# Side-chain changes in a nanobody against a Filimonas zeae HTH protein

The target is the Cro/C1-type HTH DNA-binding domain-containing protein from Filimonas zeae.

Target sequence: MITEPPFSTAKKLIDSGHIQNIKDLLDTVPKTRLARAMKTAPERFNKLIENPPLFTFEDAYKIADLIGVDERTLVLIIHEEKVRQQQFKEKAQKTKTKK

Starting nanobody, numbered sequentially rather than by an antibody scheme: QVQLVESGGGLVQAGGSLRLSCAASGFTLSTAATHWYRQAPGKEREWVAAIRREDGITHYADSVKGRFTISRDNAKNTVYLQMNSLKPEDTAVYYCNVIDYPGSDSDETYWGQGTQVTVSA

Computed backbone of the complex, before any changes:
């Protein structure tokens, strides 16, 4: 567990329910700082962010351990990111078809 | 070049108010998440408040909730921290921190130099 900002900030915001998806997490913990702490190549981490189903349970457990939060909460945060991205795509399609 | 300048700190009596400013140049604040942190002498840097990019949703540490308000003025490219009902334990150097994530693959985090807030009993 990393006990200093921005990781300690992320813990507080996850525990309080203010971080509910990966987009919210990355508004607190810079992408490259998180990838570095996970010891994951930046290119691989970008792929995970762009396509959340590619996150493994091992990836989620690493992030949860780094932040010091429940592993199940981190899995849910990844799931909610998948949901967020799907809703965004559907909203963009509906706007595009409105004449 | 990116620059953040905090201002508005000072000496105030307990129960008083201050408004801190974080003015940005070299990028657009609405495209980045902004946080306020504070650090008292001999203590670790402590998170205070956040405002999200674009939608402007705000979050606060429990110790300041209901007393502090973070806001953003996009026309002035400035984030504010309105601090009311100040307490001696709010005494610290306050820092603006910006995380620029959208449209960037770089690790772009920026910190200002800080502004001192001193709350006398």
């Amino acid at each position: 567990m990393i006990t200093e900002p921005p990781f300690s900030t992320a813990k507080k915001l996850i525990d309080s329910g203010h971080i509910q998806n990966i987009k919210d997490l990355l508004d607190t913990v810079p992408k490259t700082r998180l990838a570095r702490a996970m010891k994951t190549a930046p290119e691989r981490f970008n792929k995970l962010i762009e396509n959340p189903p590619l996150f493994t349970f091992e990836d989620a457990y690493k992030i949860a351990d780094l932040i010091g939060v429940d592993e199940r909460t981190l899995v849910l945060i990844i799931h909610e990111e998948k949901v967020r991205q799907q809703q965004f795509k559907e909203k963009a399609q509906k706007t595009k078809t409105k004449k | 070049q990116v620059q953040l300048v905090e201002s508005g700190g000072g000496l105030v009596q307990a129960g008083g108010s201050l408004r801190l400013s974080c003015a940005a140049s070299g990028f657009t604040l609405s495209t980045a998440a902004t946080h306020w942190y504070r650090q008292a002498p001999g203590k670790e840097r402590e998170w205070v408040a956040a405002i999200r990019r674009e939608d402007g949703i705000t979050h606060y540490a429990d110790s300041v909730k209901g007393r502090f308000t973070i806001s953003r003025d996009n026309a002035k490219n400035t984030v504010y921290l309105q601090m009311n009902s100040l307490k001696p334990e709010d005494t610290a150097v306050y820092y603006c921190n910006v995380i620029d994530y959208p449209g960037s693959d770089s690790d772009e985090t920026y910190w200002g130099q800080g502004t001192q807030v001193t709350v006398s009993a």

All structures and shifts in binding here are computed predictions, not measurements.

## Step 1: D107→S

By the model's reckoning, the D107→S variant is a weaker binder than the running best, which is the starting design. D107, in the binder's CDR3, rests against the target's T32, hydrogen-bonds to it and forms a salt bridge with the target's R36. Serine is shorter and uncharged, so it may not replace those links, though the variant has no reliable pose to check.

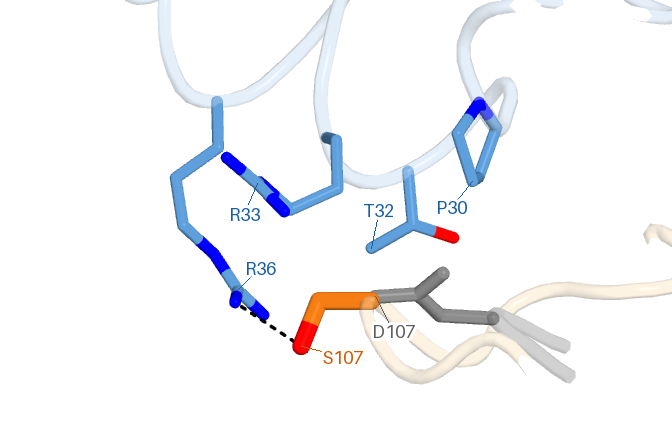
D107→S near the target's T32 and R36, with the old side chain in gray, the new one in orange and target residues in blue. These views use one predicted model apiece and draw its polar contacts as dashes; a bond that most other predictions lack is treated as absent in the text.

## Step 2: D107→N

Judged against the running best, the D107→N variant's predicted hold on the target is neither firmer nor looser. Asparagine keeps aspartate's shape without its charge. It gives up the target's T32 and R36, instead leaning on the target's K31 and hydrogen-bonding to its backbone. The trade seems even, and D107 stays.

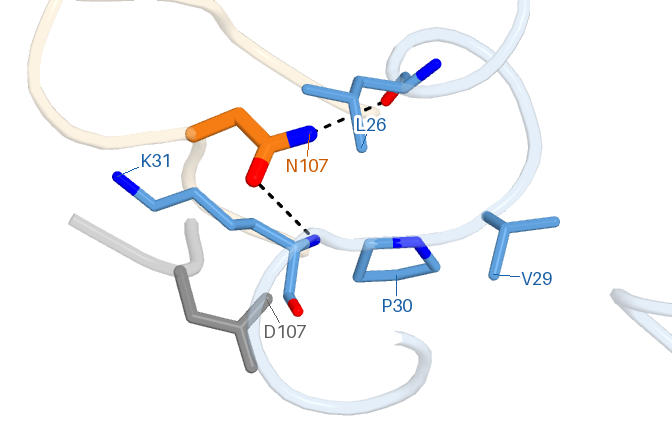
D107→N near the target's P30 and K31, with the old binder laid onto the new pose.

## Step 3: D107→E

Versus the running best, the D107→E variant is probably the weaker binder. Glutamate keeps the charge that pairs with the target's R36 but extends it by one carbon. No trustworthy pose emerges. Since asparagine is tolerated while serine and glutamate are not, length and shape may matter more here than charge alone.

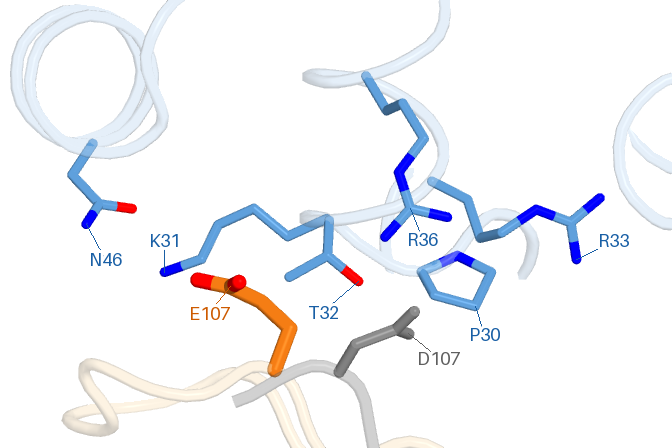
D107→E near the target's K31, T32 and R36.

## Step 4: H35→R

With H35→R, this binder is predicted to bind the target far more loosely. H35, in CDR1, hydrogen-bonds to the backbone of the target's D27 and sits against the target's T28, both in a helix. The model cannot place the variant with confidence, but a long, charged arginine plausibly does not fit where the compact ring does.

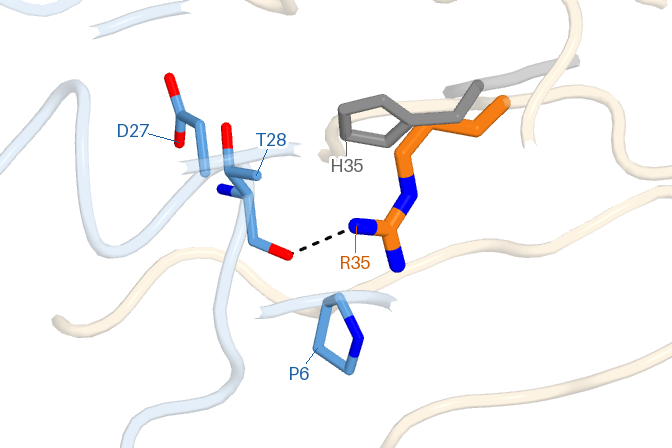
H35→R near the target's D27 and T28.

## Step 5: H35→M

If H35→M is applied to the binder, predicted binding drops sharply. Methionine could in principle lie against the target's T28, but it has no donor for the backbone of the target's D27. Again the pose is uncertain. Both replacements suggest that this site needs histidine's combination of compact shape and hydrogen bonding.

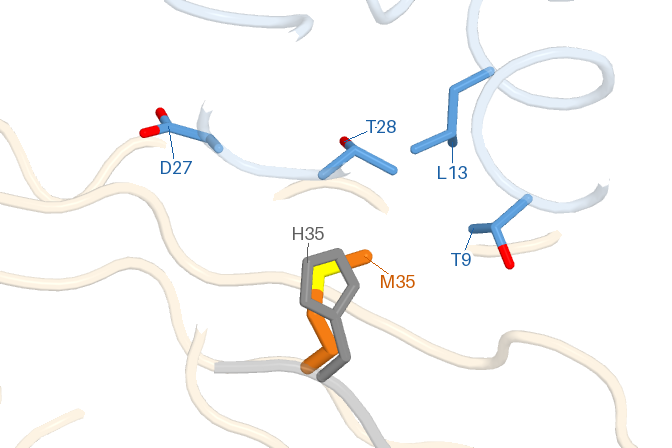
H35→M near the target's L13, D27 and T28.

## Step 6: D100→Y

Next to the running best, the D100→Y variant is predicted to bind the target far better. Neither residue at this CDR3 position keeps steady contact with the target. The difference appears next door, where the binder's Y101 gains hydrogen bonds to the backbone of the target's L26 and K31. Replacing a charge with an aromatic ring may settle the loop into a more suitable shape. Y100 is carried forward.

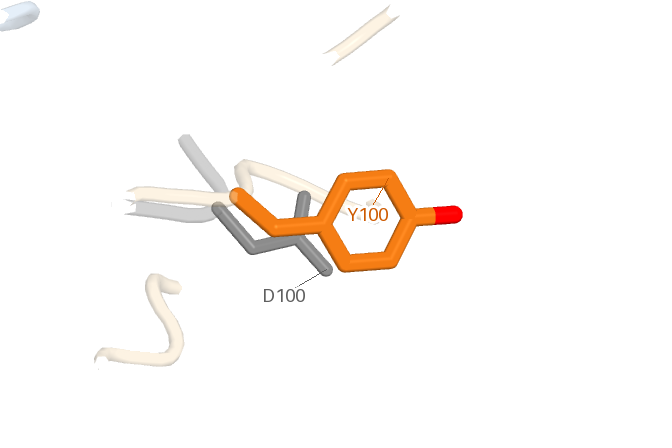
D100→Y, with no target residue close enough to be drawn.

## Step 7: D107→N

By the model's reckoning, D107→N on the Y100 design gives a weaker binder than the running best. D107 now hydrogen-bonds to both the side chain and backbone of the target's T32. N107 shifts to the target's P30 and K31, and the binder's Y101 loses its contacts with K31, although the binder's T109 picks up P30.

The change that is neutral in step 2 may cost more here because it disturbs Y101's improved fit. D107 stays.

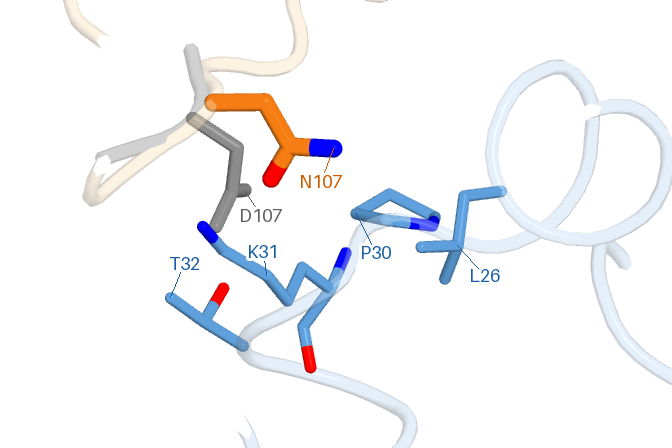
D107→N near the target's P30, K31 and T32.

## Step 8: D105→S

Judged against the running best, the D105→S variant's modelled hold is essentially unchanged. Both side chains at this CDR3 position only graze the target's K31 and N46. Even near a lysine, the negative charge seems to contribute little. The change is not kept.

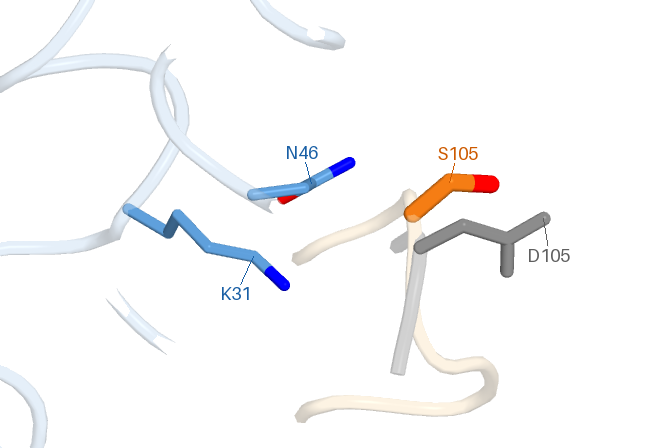
D105→S near the target's K31 and N46.

## Step 9: R53→T

Versus the running best, the R53→T variant is probably the weaker binder. R53, in CDR2, lies against the target's D27 and forms a salt bridge with it, despite the like charge of the target's K23 nearby. Threonine hydrogen-bonds to K23, and the binder's D107 gains a bond to the target's K31 backbone. Apparently neither makes up for losing D27.

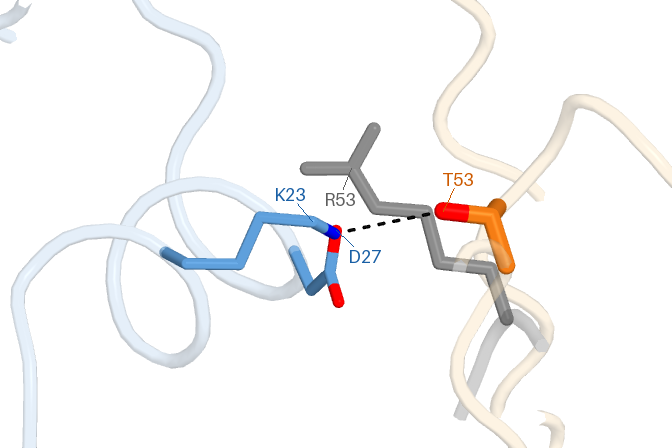
R53→T near the target's K23 and D27.

## Step 10: R52→Y

With R52→Y, this binder is predicted to bind just like the running best. R52, also in CDR2, forms a salt bridge with the target's D24. Tyrosine instead lays its ring against the target's D24 and D27, while the binder's D55 gains a salt bridge with the target's K23. The gains seem only to offset the loss, and the change is not adopted.

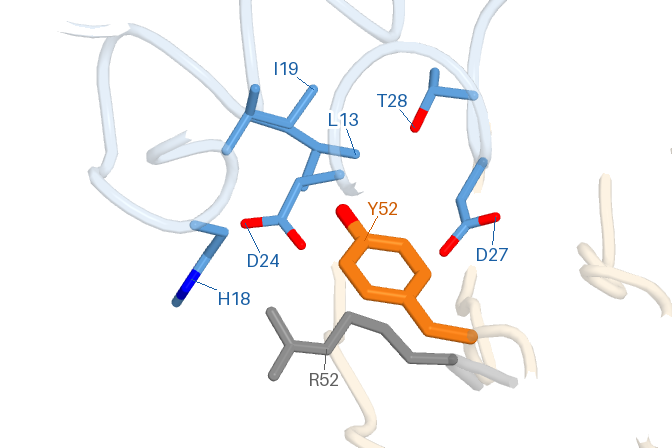
R52→Y near the target's H18, D24 and D27.

## Step 11: E54→V

If E54→V is applied to the binder, computed binding stays flat. E54, in CDR2, only brushes the target's K23, and valine makes no lasting contact. The binder's H59 loses its hydrogen bond to the target's H18 without evident cost. Position 54 looks peripheral, and E54 stays.

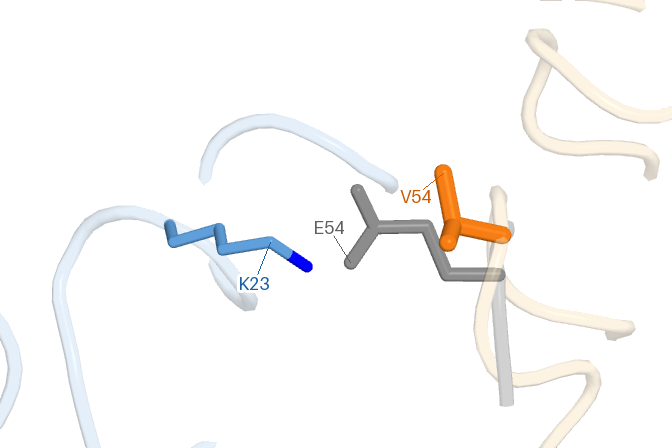
E54→V near the target's K23.

## Step 12: R53→M

Next to the running best, the R53→M variant is expected to bind much worse. Methionine keeps much of arginine's length, but has no charge for the target's D27 and makes no steady contact. New contacts between the binder's D107 and the target's K31 do not compensate. Threonine's smaller loss in step 9 suggests that a polar contact is worth having here.

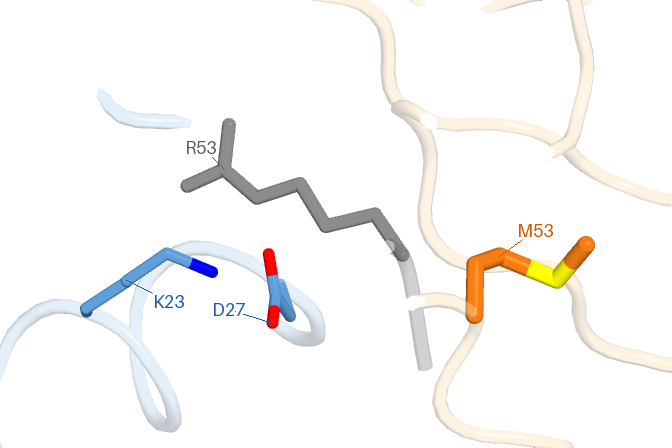
R53→M near the target's K23 and D27.

## Step 13: R52→F

By the model's reckoning, the R52→F variant is a stronger binder than the running best. Like tyrosine, phenylalanine trades the salt bridge for ring contact with the target's D24 and D27. This time, the backbone of the binder's R53 also gains hydrogen bonds to the target's K23 and D27.

Without the hydroxyl, the ring may let CDR2 seat better against the helix. An acidic patch does not necessarily need a positive charge at every facing position. F52 is carried forward alongside Y100.

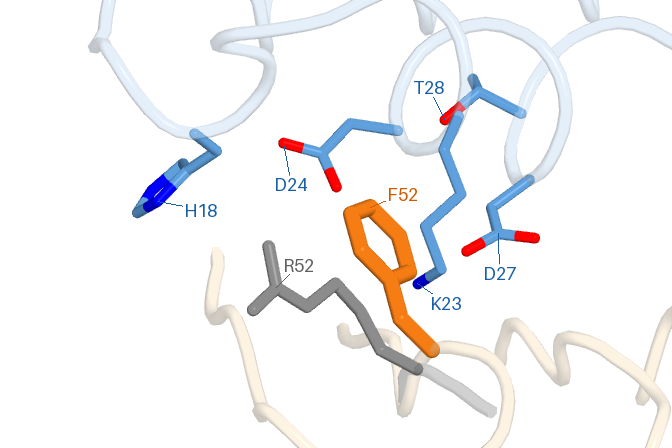
R52→F near the target's K23, D24 and D27.

## Step 14: Y101→F

Judged against the running best, the Y101→F variant's predicted hold is looser. Y101, in CDR3, touches the target's L26 and K31 and hydrogen-bonds to the backbone of each. Phenylalanine keeps only the contact with L26. The binder's D107 and R53 also lose some of their grip on the target's T32 and K23, respectively. The hydroxyl probably anchors the ring and helps position the loop.

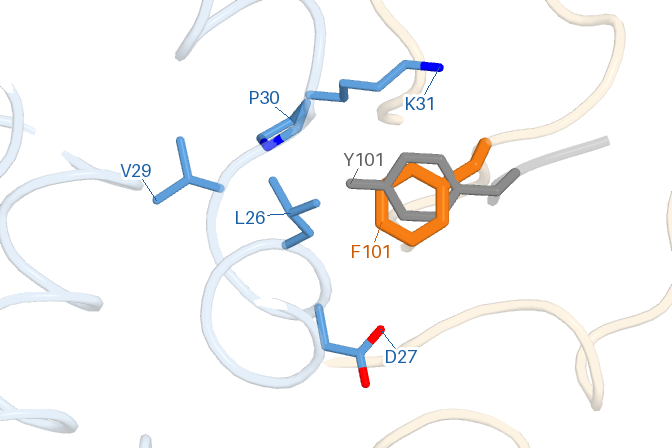
Y101→F near the target's L26 and K31.

## Step 15: Y101→W

Versus the running best, the Y101→W variant is probably the weaker binder. The larger ring rests on the target's K23 and L26, leaving K31 and the backbone hydrogen bonds behind. The binder's R53 again loses its backbone bond to K23. Extra aromatic surface seems no substitute for a well-placed hydroxyl, so Y101 stays.

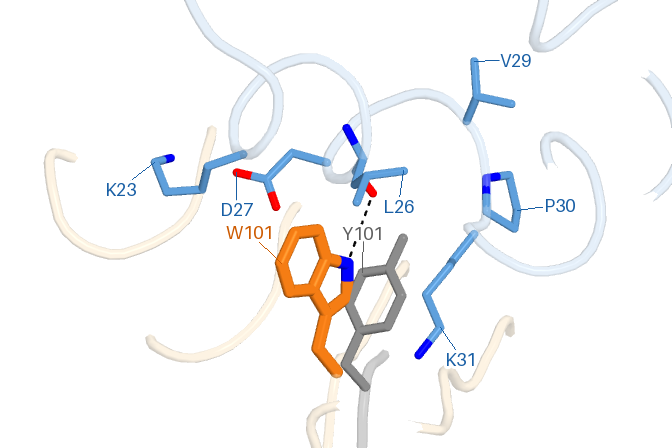
Y101→W near the target's K23, L26 and K31.

## Step 16: A33→M

With A33→M, this binder is predicted to bind far more loosely. A33, in CDR1, sits against the target's D27, and methionine reaches the target's D24 as well. The binder's R53 and I99 find new contacts, but its F52 comes off D27 and R53 loses its backbone bonds to the target's K23 and D27. The extra bulk likely displaces CDR2, undoing the fit gained in step 13.

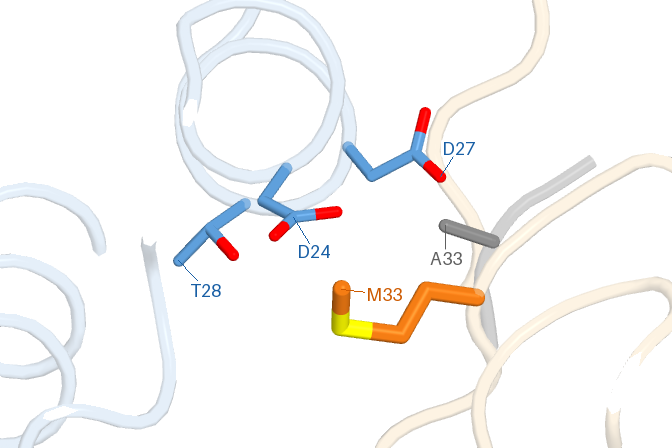
A33→M near the target's D24, D27 and T28.

## Step 17: D105→N

If D105→N is applied to the binder, predicted binding holds level. Asparagine turns a glancing contact into a hydrogen bond with the target's N46. A bond at the edge of an interface may simply replace one to water, which would fit serine's neutral result too. D105 stays.

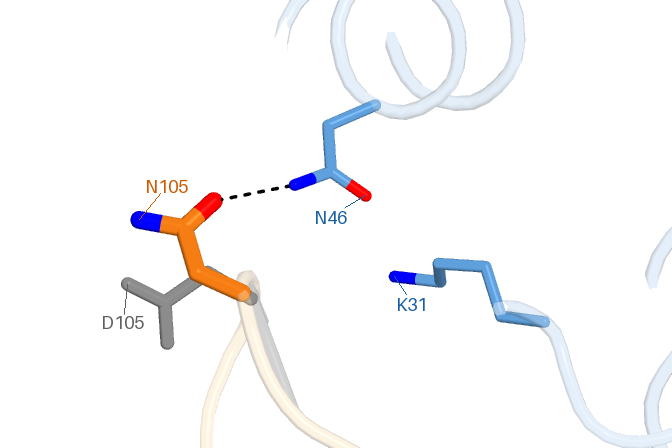
D105→N near the target's K31 and N46.

## Step 18: R53→H

Next to the running best, the R53→H variant is modelled to bind worse. Histidine still touches the target's K23 and D27 and hydrogen-bonds to D27, but the salt bridge and the backbone bond to K23 disappear. The binder's D107 also loses its hydrogen bonds to the target's T32. Every replacement tried at 53 lacks the salt bridge, which suggests that arginine's charge and reach both matter.

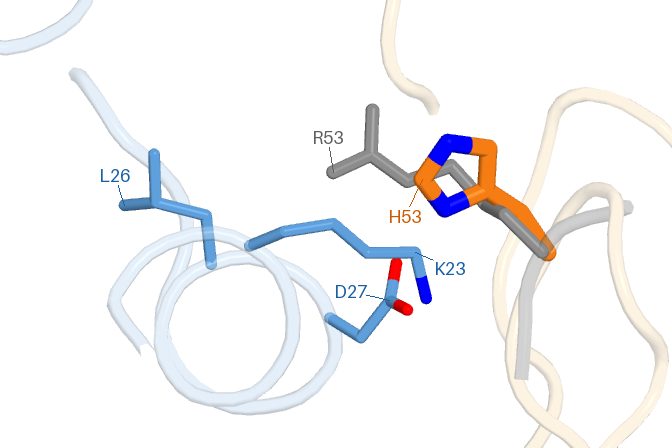
R53→H near the target's K23, L26 and D27.

## Step 19: T109→Y

By the model's reckoning, the T109→Y variant is a stronger binder than the running best. T109, in CDR3, only skims the target's P30, whereas tyrosine spreads across the target's P6, P30 and R33. Proline rings and arginine side chains both make good partners for an aromatic face, which likely explains the gain.

The binder's W47 also reaches the target's K12, its I99 meets the target's V29, and its Y101 hydrogen-bonds to V29's backbone. Y109 is kept.

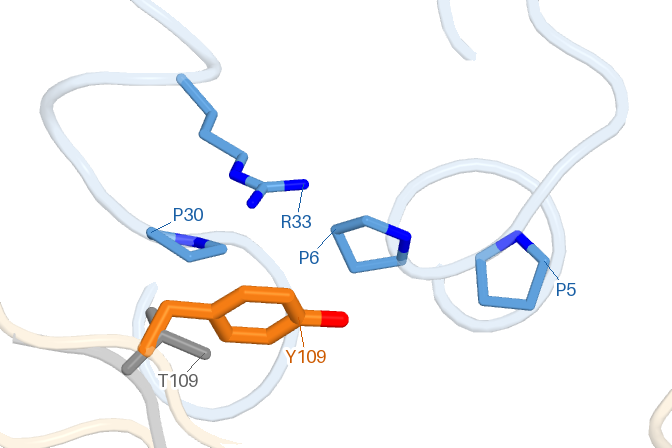
T109→Y near the target's P6, P30 and R33.

## The resulting design

The best design overall carries R52→F + D100→Y + T109→Y. It has a confidently modelled interface and is predicted to bind far better than the starting nanobody.

Final sequence: QVQLVESGGGLVQAGGSLRLSCAASGFTLSTAATHWYRQAPGKEREWVAAIFREDGITHYADSVKGRFTISRDNAKNTVYLQMNSLKPEDTAVYYCNVIYYPGSDSDEYYWGQGTQVTVSA

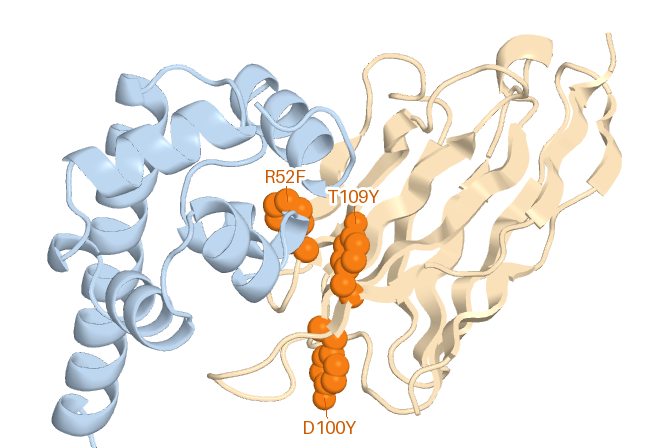
The whole final complex, with the target in pale blue, the binder in pale orange and the side chains that differ from the start as orange spheres.

## What this target wants from a binder

Around the target's K23–T28 stretch, the predictions favor a close fit centred on D27. On the binder, that means a small alanine at 33, histidine at 35 for the backbone hydrogen bond, phenylalanine at 52 for ring contact and arginine at 53 for the salt bridge.

Along the target's V29–R33 stretch, they favor tyrosine at binder position 101 to bond with the backbone, aspartate at 107 to hold the target's T32, and tyrosine at 109 to cover the nearby prolines. Tyrosine at 100 seems to help indirectly, through the shape of CDR3.

The binder's Y37, W47, H59, I99 and S104 also contact the target but are never varied, so their preferences are unknown. Positions 54 and 105 tolerate the changes tried without any predicted gain.

The predictions argue against bulk at 33, long flexible side chains at 35, losing the charge at 53, other aromatics at 101, and shortening, lengthening or neutralizing D107. They also favor checking the neighbours after every change, since a residue that adds contacts of its own can cost better ones nearby.